Mutating a nanobody against a DUF4242 protein

The target was a DUF4242 domain-containing protein, and the chain used here may be just one domain of it. Its binding site was made mostly of loops and helices, with a small contribution from strands.

Target sequence: MGRYVIERELPGAGELDEQQLHDISARSNEVLAGMSHIEWVQSWVTDDKLYCVYDAANPEDIAEHARQGGFPCDRVSPVTGTISPETGR

Starting nanobody (VHH): DVQLVESGGGLVQPGGSLRLSCAASGFTSLFGIEGWFRQAPGKEREFIGAILHITKKLYYADSEQGRFTISRDNSKNTLYLQMNSLRPEDTAVYYCAKGLYYSRKFYNPKYIDYWGQGTLVTVSS

Computed backbone of the complex, before any changes:
Amino acid sequence: MGRYVIERELPGAGELDEQQLHDISARSNEVLAGMSHIEWVQSWVTDDKLYCVYDAANPEDIAEHARQGGFPCDRVSPVTGTISPETGR
Amino acid sequence: DVQLVESGGGLVQPGGSLRLSCAASGFTSLFGIEGWFRQAPGKEREFIGAILHITKKLYYADSEQGRFTISRDNSKNTLYLQMNSLRPEDTAVYYCAKGLYYSRKFYNPKYIDYWGQGTLVTVSS
């Protein structure tokens, strides 16, 4: 299992209301229910882009999740490390 | 399976108006883009405009300059194209188009996943 950051271009994403965000989340969960070796960790919604974090056995599972769900999948970046305020102490 | 059926084409006088409909059946992606293209005799399919399903953001080709309006009736799963101030050069087969997800290149027919059969609009002087 590796961790990946996915960028999804979605113009107007920052204007999505609660129901629209629920619908997006529900669709992702529906697709993931039919898949193994992939887990959704969290997503951040910005003005015109989503930043999503998944754990997966390989990046092909992330592309397949996007294909099945109809999600944009503009860039998939493997996480090679993390830093935080604690790291700098 | 997605199917798209256009209707509303016909013969109209220059300066007239016409509303095209595109009835869709099958799965509709939340992140999908829906729109209209046209093809005049001997020319390539030309982008007219589109709507991004989840955000309702609208896109129009610069050449239309507000003469055409796209709208959607979600209860009927139907996309509309309102065409006003029609000109003879608007004569073409009009196609409903659907992409499974947003792409910056949605104006290019190559990036469209589903097409209707088309409806003929003739504007005669």
């Amino acid at each position: 299992m590796g961790r990946y950051v996915i960028e999804r271009e979605l113009p107007g994403a920052g204007e999505l209301d609660e129901q629209q965000l629920h619908d997006i989340s529900a669709r992702s969960n529906e697709v993931l229910a039919g898949m193994s070796h992939i887990e959704w960790v969290q997503s951040w919604v910005t003005d015109d882009k989503l930043y999503c974090v998944y754990d997966a056995a390989n990046p092909e599972d992330i592309a397949e999740h996007a294909r099945q769900g109809g999600f944009p999948c503009d860039r998939v970046s493997p996480v090679t490390g993390t830093i935080s305020p604690e790291t700098g102490r | 399976d997605v199917q798209l059926v256009e209707s509303g084409g016909g013969l109209v006088q220059p300066g007239g108006s016409l509303r095209l409909s595109c009835a869709a059946s099958g799965f509709t992606s939340l992140f999908g883009i829906e729109g209209w293209f046209r093809q005049a005799p001997g020319k390539e399919r030309e982008f007219i405009g589109a709507i991004l399903h989840i955000t309702k953001k609208l896109y129009y080709a610069d050449s239309e300059q507000g003469r055409f309006t796209i709208s959607r009736d979600n209860s009927k799963n139907t996309l509309y194209l309102q065409m006003n101030s029609l000109r003879p050069e608007d004569t073409a087969v009009y196609y409903c188009a659907k992409g499974l997800y947003y792409s910056r290149k949605f104006y290019n027919p190559k990036y469209i996943d589903y097409w209707g059969q088309g409806t003929l609009v003739t504007v005669s002087s």

Residues are numbered sequentially along each chain, not by an antibody scheme. On the target, the site included the stretch from Glu9 to Gly12, a helix carrying Gln20, Asp23, Ile24 and Arg27, and a loop from Gly70 to Pro72. The nanobody reached it with all three binding loops, CDR1 to CDR3.

All structures and binding changes here were computed, not measured in the lab. Each design mutated the best nanobody so far, the incumbent, and was compared with it.

The first design was L52K/R104L. In the nanobody, Leu52 of CDR2 rested on the target's Leu10 and Pro11, and Arg104 of CDR3 formed a salt bridge with its Glu9. The pair was predicted to impair binding. No reliable pose emerged, but placing a charge against nonpolar residues, losing the salt bridge, or both could have been responsible.

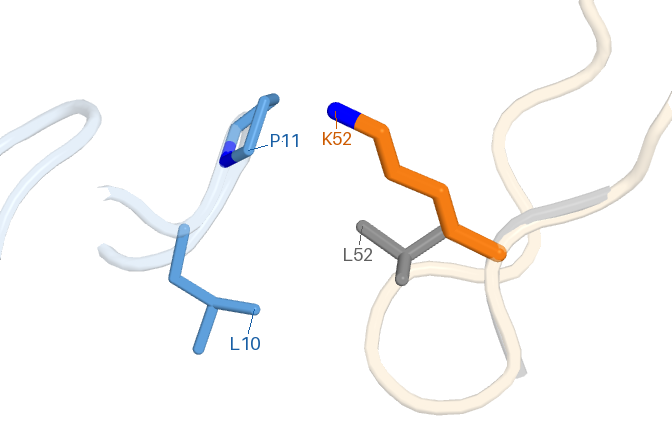
L52K laid onto the earlier pose, with the old side chain in gray, the new one in orange and the target's Leu10 and Pro11 in blue. Throughout, dashed lines are the polar contacts of just the one model drawn; the description keeps to bonds found in a majority of the models.

S29N/Y101F changed Ser29 in CDR1, which grazed target Gly69 and Gly70, and Tyr101 in CDR3, which lay against Gly70 and Phe71. Predicted binding stayed about the same. Asn29 brushed Gly70 and Phe101 leaned on it, while the nanobody's Leu30 and Thr55 picked up target Arg27 and Leu16, respectively. The tyrosine hydroxyl appeared dispensable.

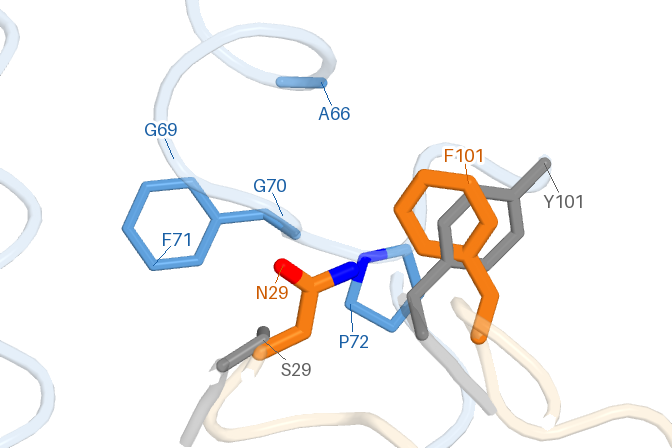
S29N/Y101F beside the target's Gly69, Gly70, Phe71 and Pro72.

F27E replaced a CDR1 phenylalanine that sat against target Arg27. It was computed to be roughly neutral. Glutamate could in principle pair with arginine, but the pose was too uncertain to tell whether it did.

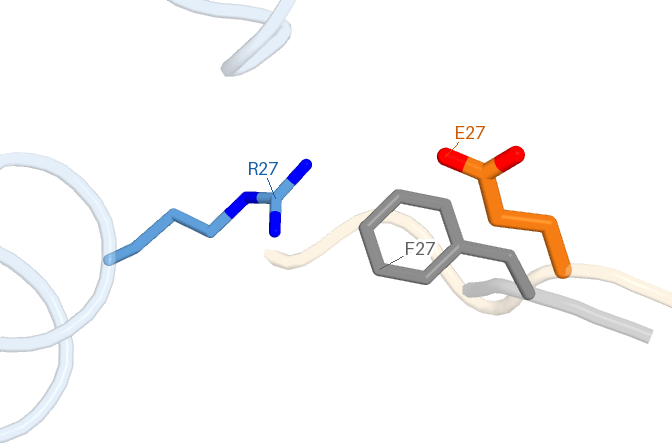
F27E beside the target's Arg27.

Next came F31Q/R104H. Phe31 of CDR1 nestled among target Leu10, Ile24, Gly70, Phe71 and Pro72, while Arg104 paired with target Glu9. This design was predicted to diminish binding, and its contacts could not be assigned. Polar glutamine seemed a poor substitute for a ring in a hydrophobic pocket, although the histidine may have contributed.

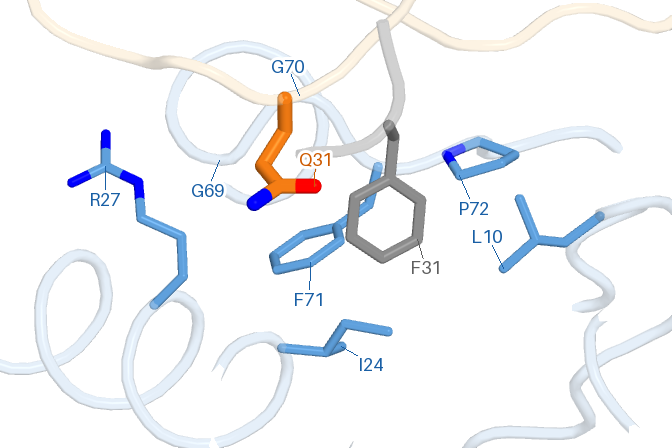
F31Q among target residues including Leu10, Ile24, Phe71 and Pro72.

F27Q/Y101N exchanged two rings for amides, the first resting on target Arg27 and the second on Gly70 and Phe71. The prediction showed little change in binding. Neither new residue could be placed reliably, but the result suggested that neither ring was essential.

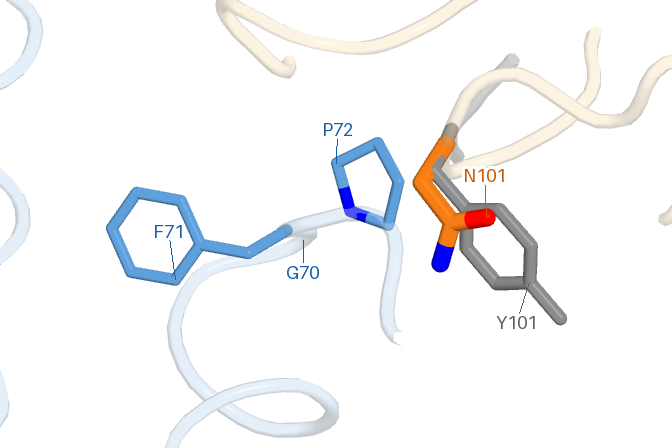
Y101N beside the target's Gly70, Phe71 and Pro72.

H53P/R104S altered His53 in CDR2, which had no consistent target contact, and the arginine paired with target Glu9. Binding was predicted to be largely unchanged, though the pose was uncertain. Unless proline offset a loss, the salt bridge mattered little, which shifted suspicion toward L52K and F31Q in the earlier pairs.

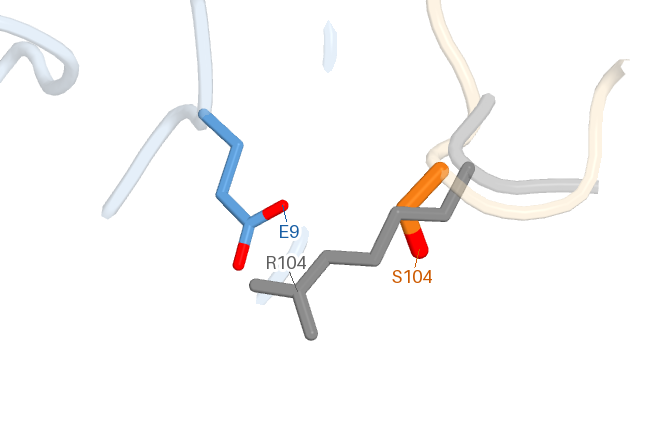
R104S beside the target's Glu9.

T55H changed a CDR2 threonine that hydrogen-bonded to the backbone of target Pro11 and pressed against Gly12. The mutation was computed to be unfavorable. There was no trustworthy pose, but a histidine ring may have been too bulky so close to the target's backbone.

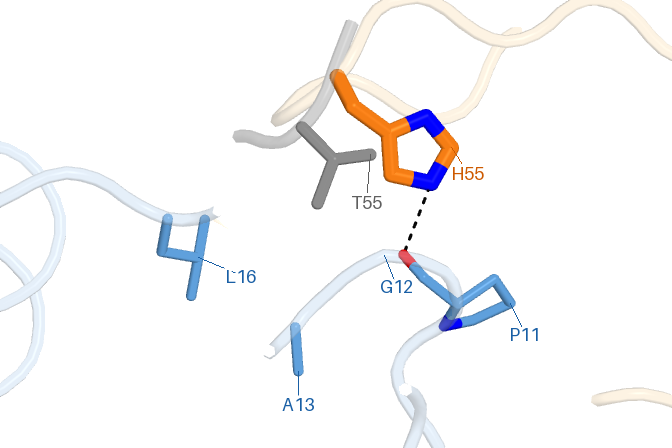
T55H beside the target's Pro11, Gly12, Ala13 and Leu16.

S29V/I54E replaced the serine near target Gly69 and Gly70, along with Ile54 of CDR2, which touched target Leu10, Gln20 and Ile24 and hydrogen-bonded through its own backbone to Gln20. Together they were predicted to impair binding. The geometry was unresolved, but burying a carboxylate against leucine and isoleucine was a plausible cost. A role for the valine could not be excluded.

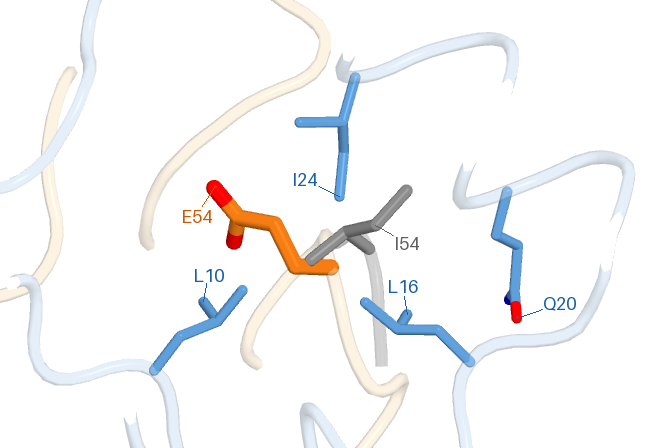
I54E laid onto the earlier pose, with the target's Leu10, Leu16, Gln20 and Ile24.

F31W/T55M enlarged both the ring in the pocket around target Ile24 and Phe71 and the side chain beside Pro11 and Gly12. It was predicted to diminish binding and gave no dependable pose. Crowding at either spot could explain this.

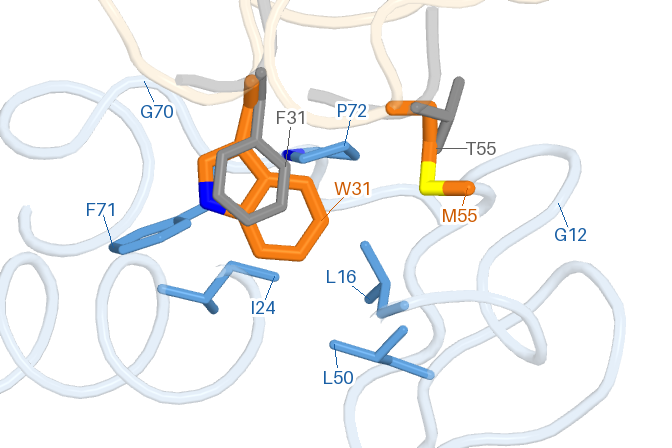
F31W/T55M with target residues including Gly12, Leu16, Ile24, Leu50 and Phe71.

T55E/R104Y revisited the threonine on target Pro11 and Gly12 and the arginine on Glu9. The combination was computed to be unfavorable, with its contacts left uncertain. Every design with a larger residue at nanobody position 55 had now fared worse, suggesting limited room, though only histidine was tested alone.

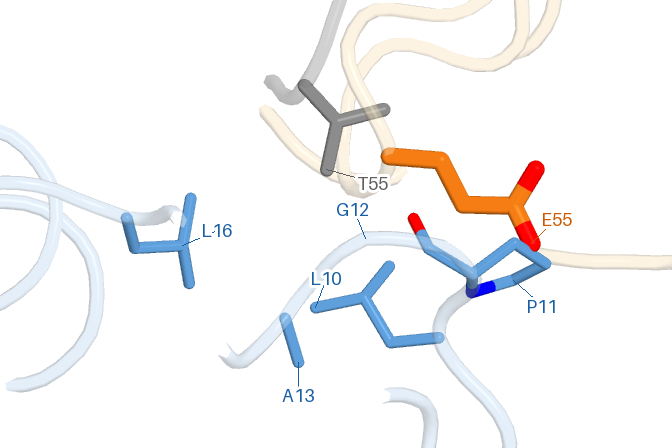
T55E laid onto the earlier pose, with the target's Leu10 through Ala13 and Leu16.

Y101N, this time alone, removed the ring lying on target Gly70 and Phe71. Predicted binding held about level, leaving the starting nanobody as the incumbent. Asn101 kept only the Gly70 contact, and the nanobody's Phe27 came away from target Arg27. Again, the tyrosine seemed to add little.

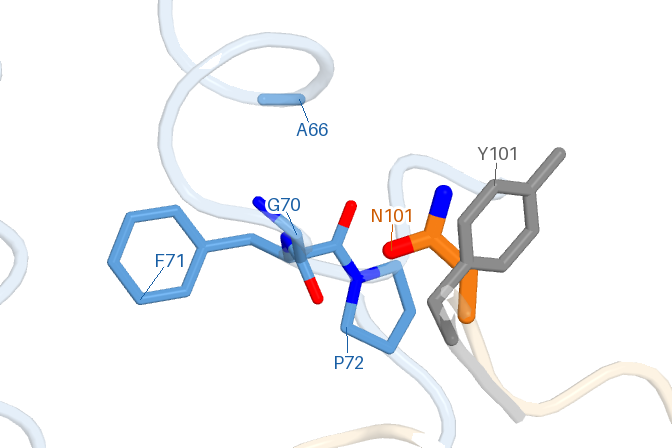
Y101N with the target's Ala66, Gly70, Phe71 and Pro72.

T28E/Y101A changed Thr28 in CDR1, which had no regular partner on the target, and the same tyrosine on target Gly70 and Phe71. It was predicted to improve binding and became the incumbent. Glu28 made no steady contact, whereas Ala101 touched target Gly70, Phe71 and Pro72. Elsewhere in the nanobody, Leu30 gained target Ile24, Ile54 stopped packing against Gln20, and Thr55 lost its hydrogen bond. A methyl group may have fitted the target's loop more closely than a ring or amide, but neither mutation was tested alone.

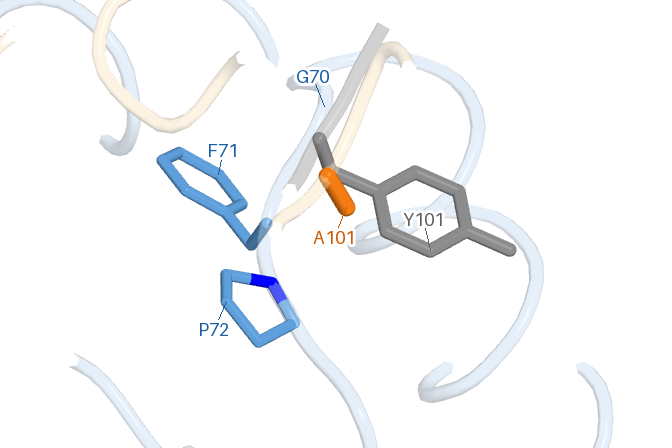
Y101A beside the target's Gly70, Phe71 and Pro72.

On that background came S29Y/K57V. Ser29 now hydrogen-bonded to the backbone of target Gly70, and Lys57 of CDR2 skimmed target Pro11. The pair was predicted to boost binding and was carried forward. Tyr29 lay across target Gly69 and Gly70, and Val57 lightly touched Pro11 and Gly12. The nanobody's Thr55 regained its hydrogen bond and reached target Leu10, while its Ile54 returned to Gln20 and its Leu30 left Ile24. Glycines expose flat backbone that may suit a ring, although the valine could also have helped.

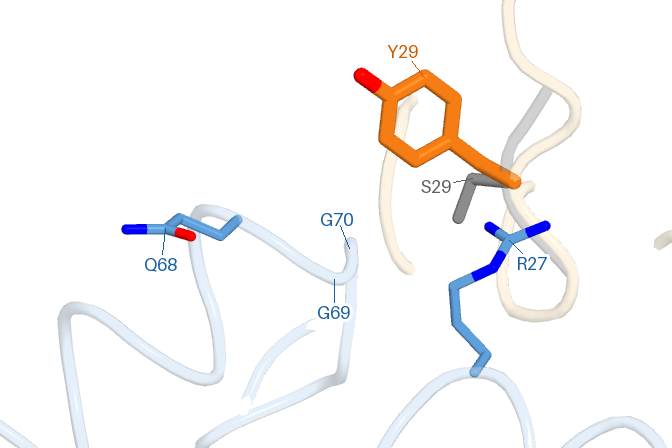
S29Y beside the target's Arg27, Gln68, Gly69 and Gly70.

Y29S/K105R swapped the ring on those glycines back to serine and changed Lys105, a CDR3 residue without lasting target contact. It was computed to be unfavorable. Ser29 recovered its hydrogen bond to target Gly70, Arg105 found no steady partner, and Thr55 lost target Leu10. This supported a preference for tyrosine at position 29, with the caveat that K105R came along.

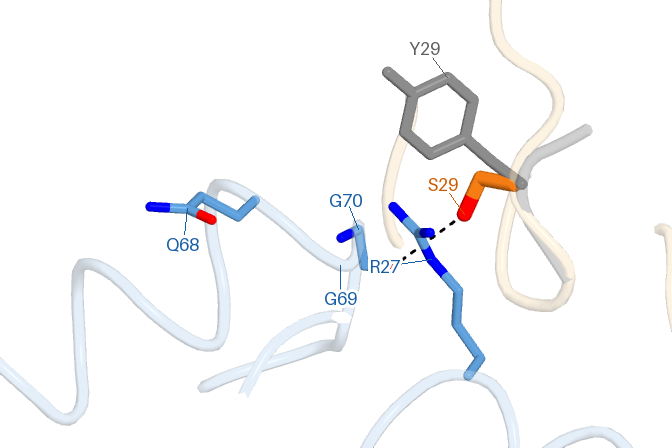
Y29S beside the target's Arg27, Gln68, Gly69 and Gly70.

Y102N replaced the CDR3 tyrosine resting on target Glu9 and Pro11. It was predicted to impair binding severely, and no clear pose remained. Aromatic rings stack well on proline, and a short amide probably could not supply that surface.

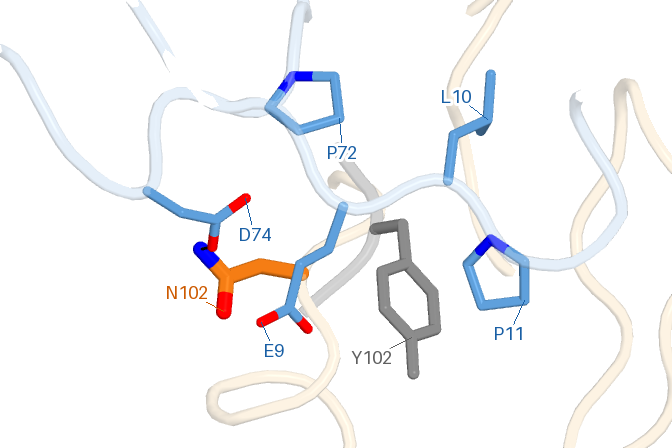
Y102N with the target's Glu9, Leu10, Pro11, Pro72 and Asp74.

Y29F/Y102W exchanged two tyrosines for other aromatics, one on target Gly69 and Gly70 and the other on Glu9 and Pro11. The design was predicted to diminish binding sharply. Phe29 only grazed the glycines, Trp102 kept the same partners, and the nanobody's Thr55 lost its packing on target Leu10 and Pro11. The larger ring may have disturbed the fit, or either missing hydroxyl may have mattered.

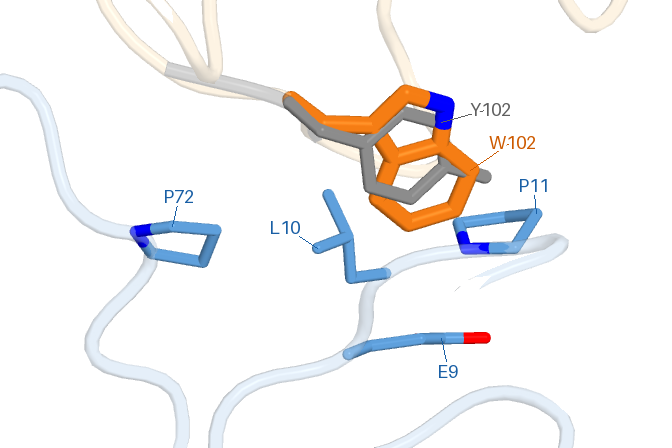
Y102W with the target's Glu9, Leu10, Pro11 and Pro72.

I33V shortened a CDR1 residue that made no persistent target contact. It was computed to be about neutral and was not kept. Val33 also stayed off the target, so the missing methyl group presumably mattered little.

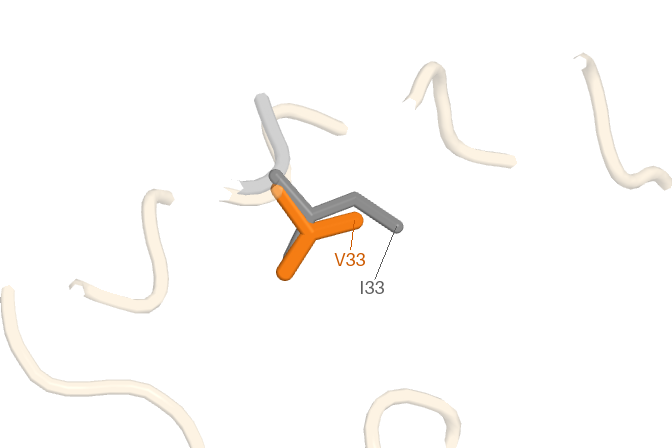
I33V, with no target residue close enough to draw.

G99L added a side chain at a CDR3 position that likewise lacked steady target contact. It was predicted to improve binding and became the incumbent. Leu99 made no steady contact either, so the contacts did not explain the gain. It may have helped hold the loop in shape.

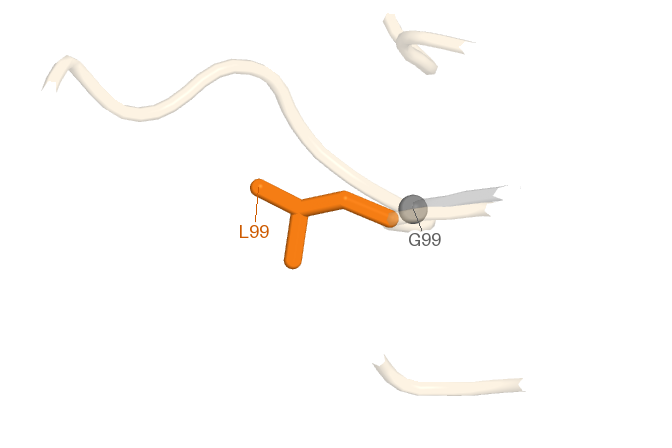
G99L, with no target residue close enough to draw.

That design was the best overall, carrying T28E/S29Y/K57V/G99L/Y101A. It was predicted to bind far better than the starting nanobody, with moderate confidence in the modelled interface. There, the backbone of its Glu28 hydrogen-bonded to target Arg27, and its Phe31 reached target Leu50.

Final sequence: DVQLVESGGGLVQPGGSLRLSCAASGFEYLFGIEGWFRQAPGKEREFIGAILHITKVLYYADSEQGRFTISRDNSKNTLYLQMNSLRPEDTAVYYCAKLLAYSRKFYNPKYIDYWGQGTLVTVSS

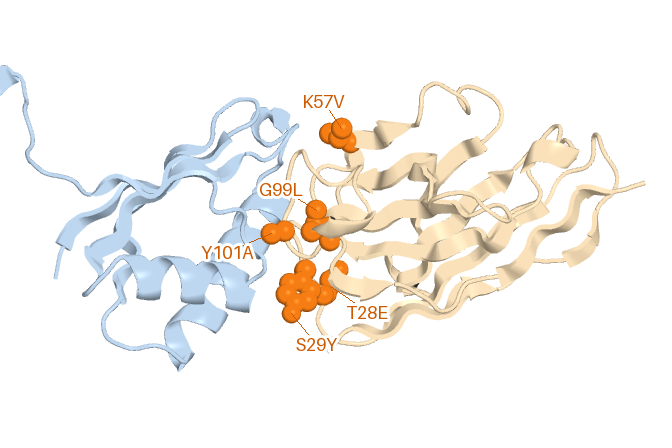
The final complex, with the target in pale blue, the nanobody in pale orange and the side chains that differ from the start as orange spheres.

Against this target, the predictions favored closely fitted, mostly nonpolar packing. The clearest preferences were for the nanobody's Tyr102 on target Glu9 and Pro11, and its compact Thr55 against Leu10 through Gly12. Paired mutations also suggested keeping Phe31 in the hydrophobic pocket and nonpolar Leu52 and Ile54 around target Leu10. Along the target's Gly69 to Pro72, the favored designs placed tyrosine at nanobody position 29 and a small alanine at 101, with leucine at 99 helping without steady contact. Positions 27 and 104 appeared more tolerant, despite facing charged residues. The predictions argued against replacing Tyr102, enlarging position 55, and, less certainly, putting charges at 52 or 54 or a polar or larger residue at 31.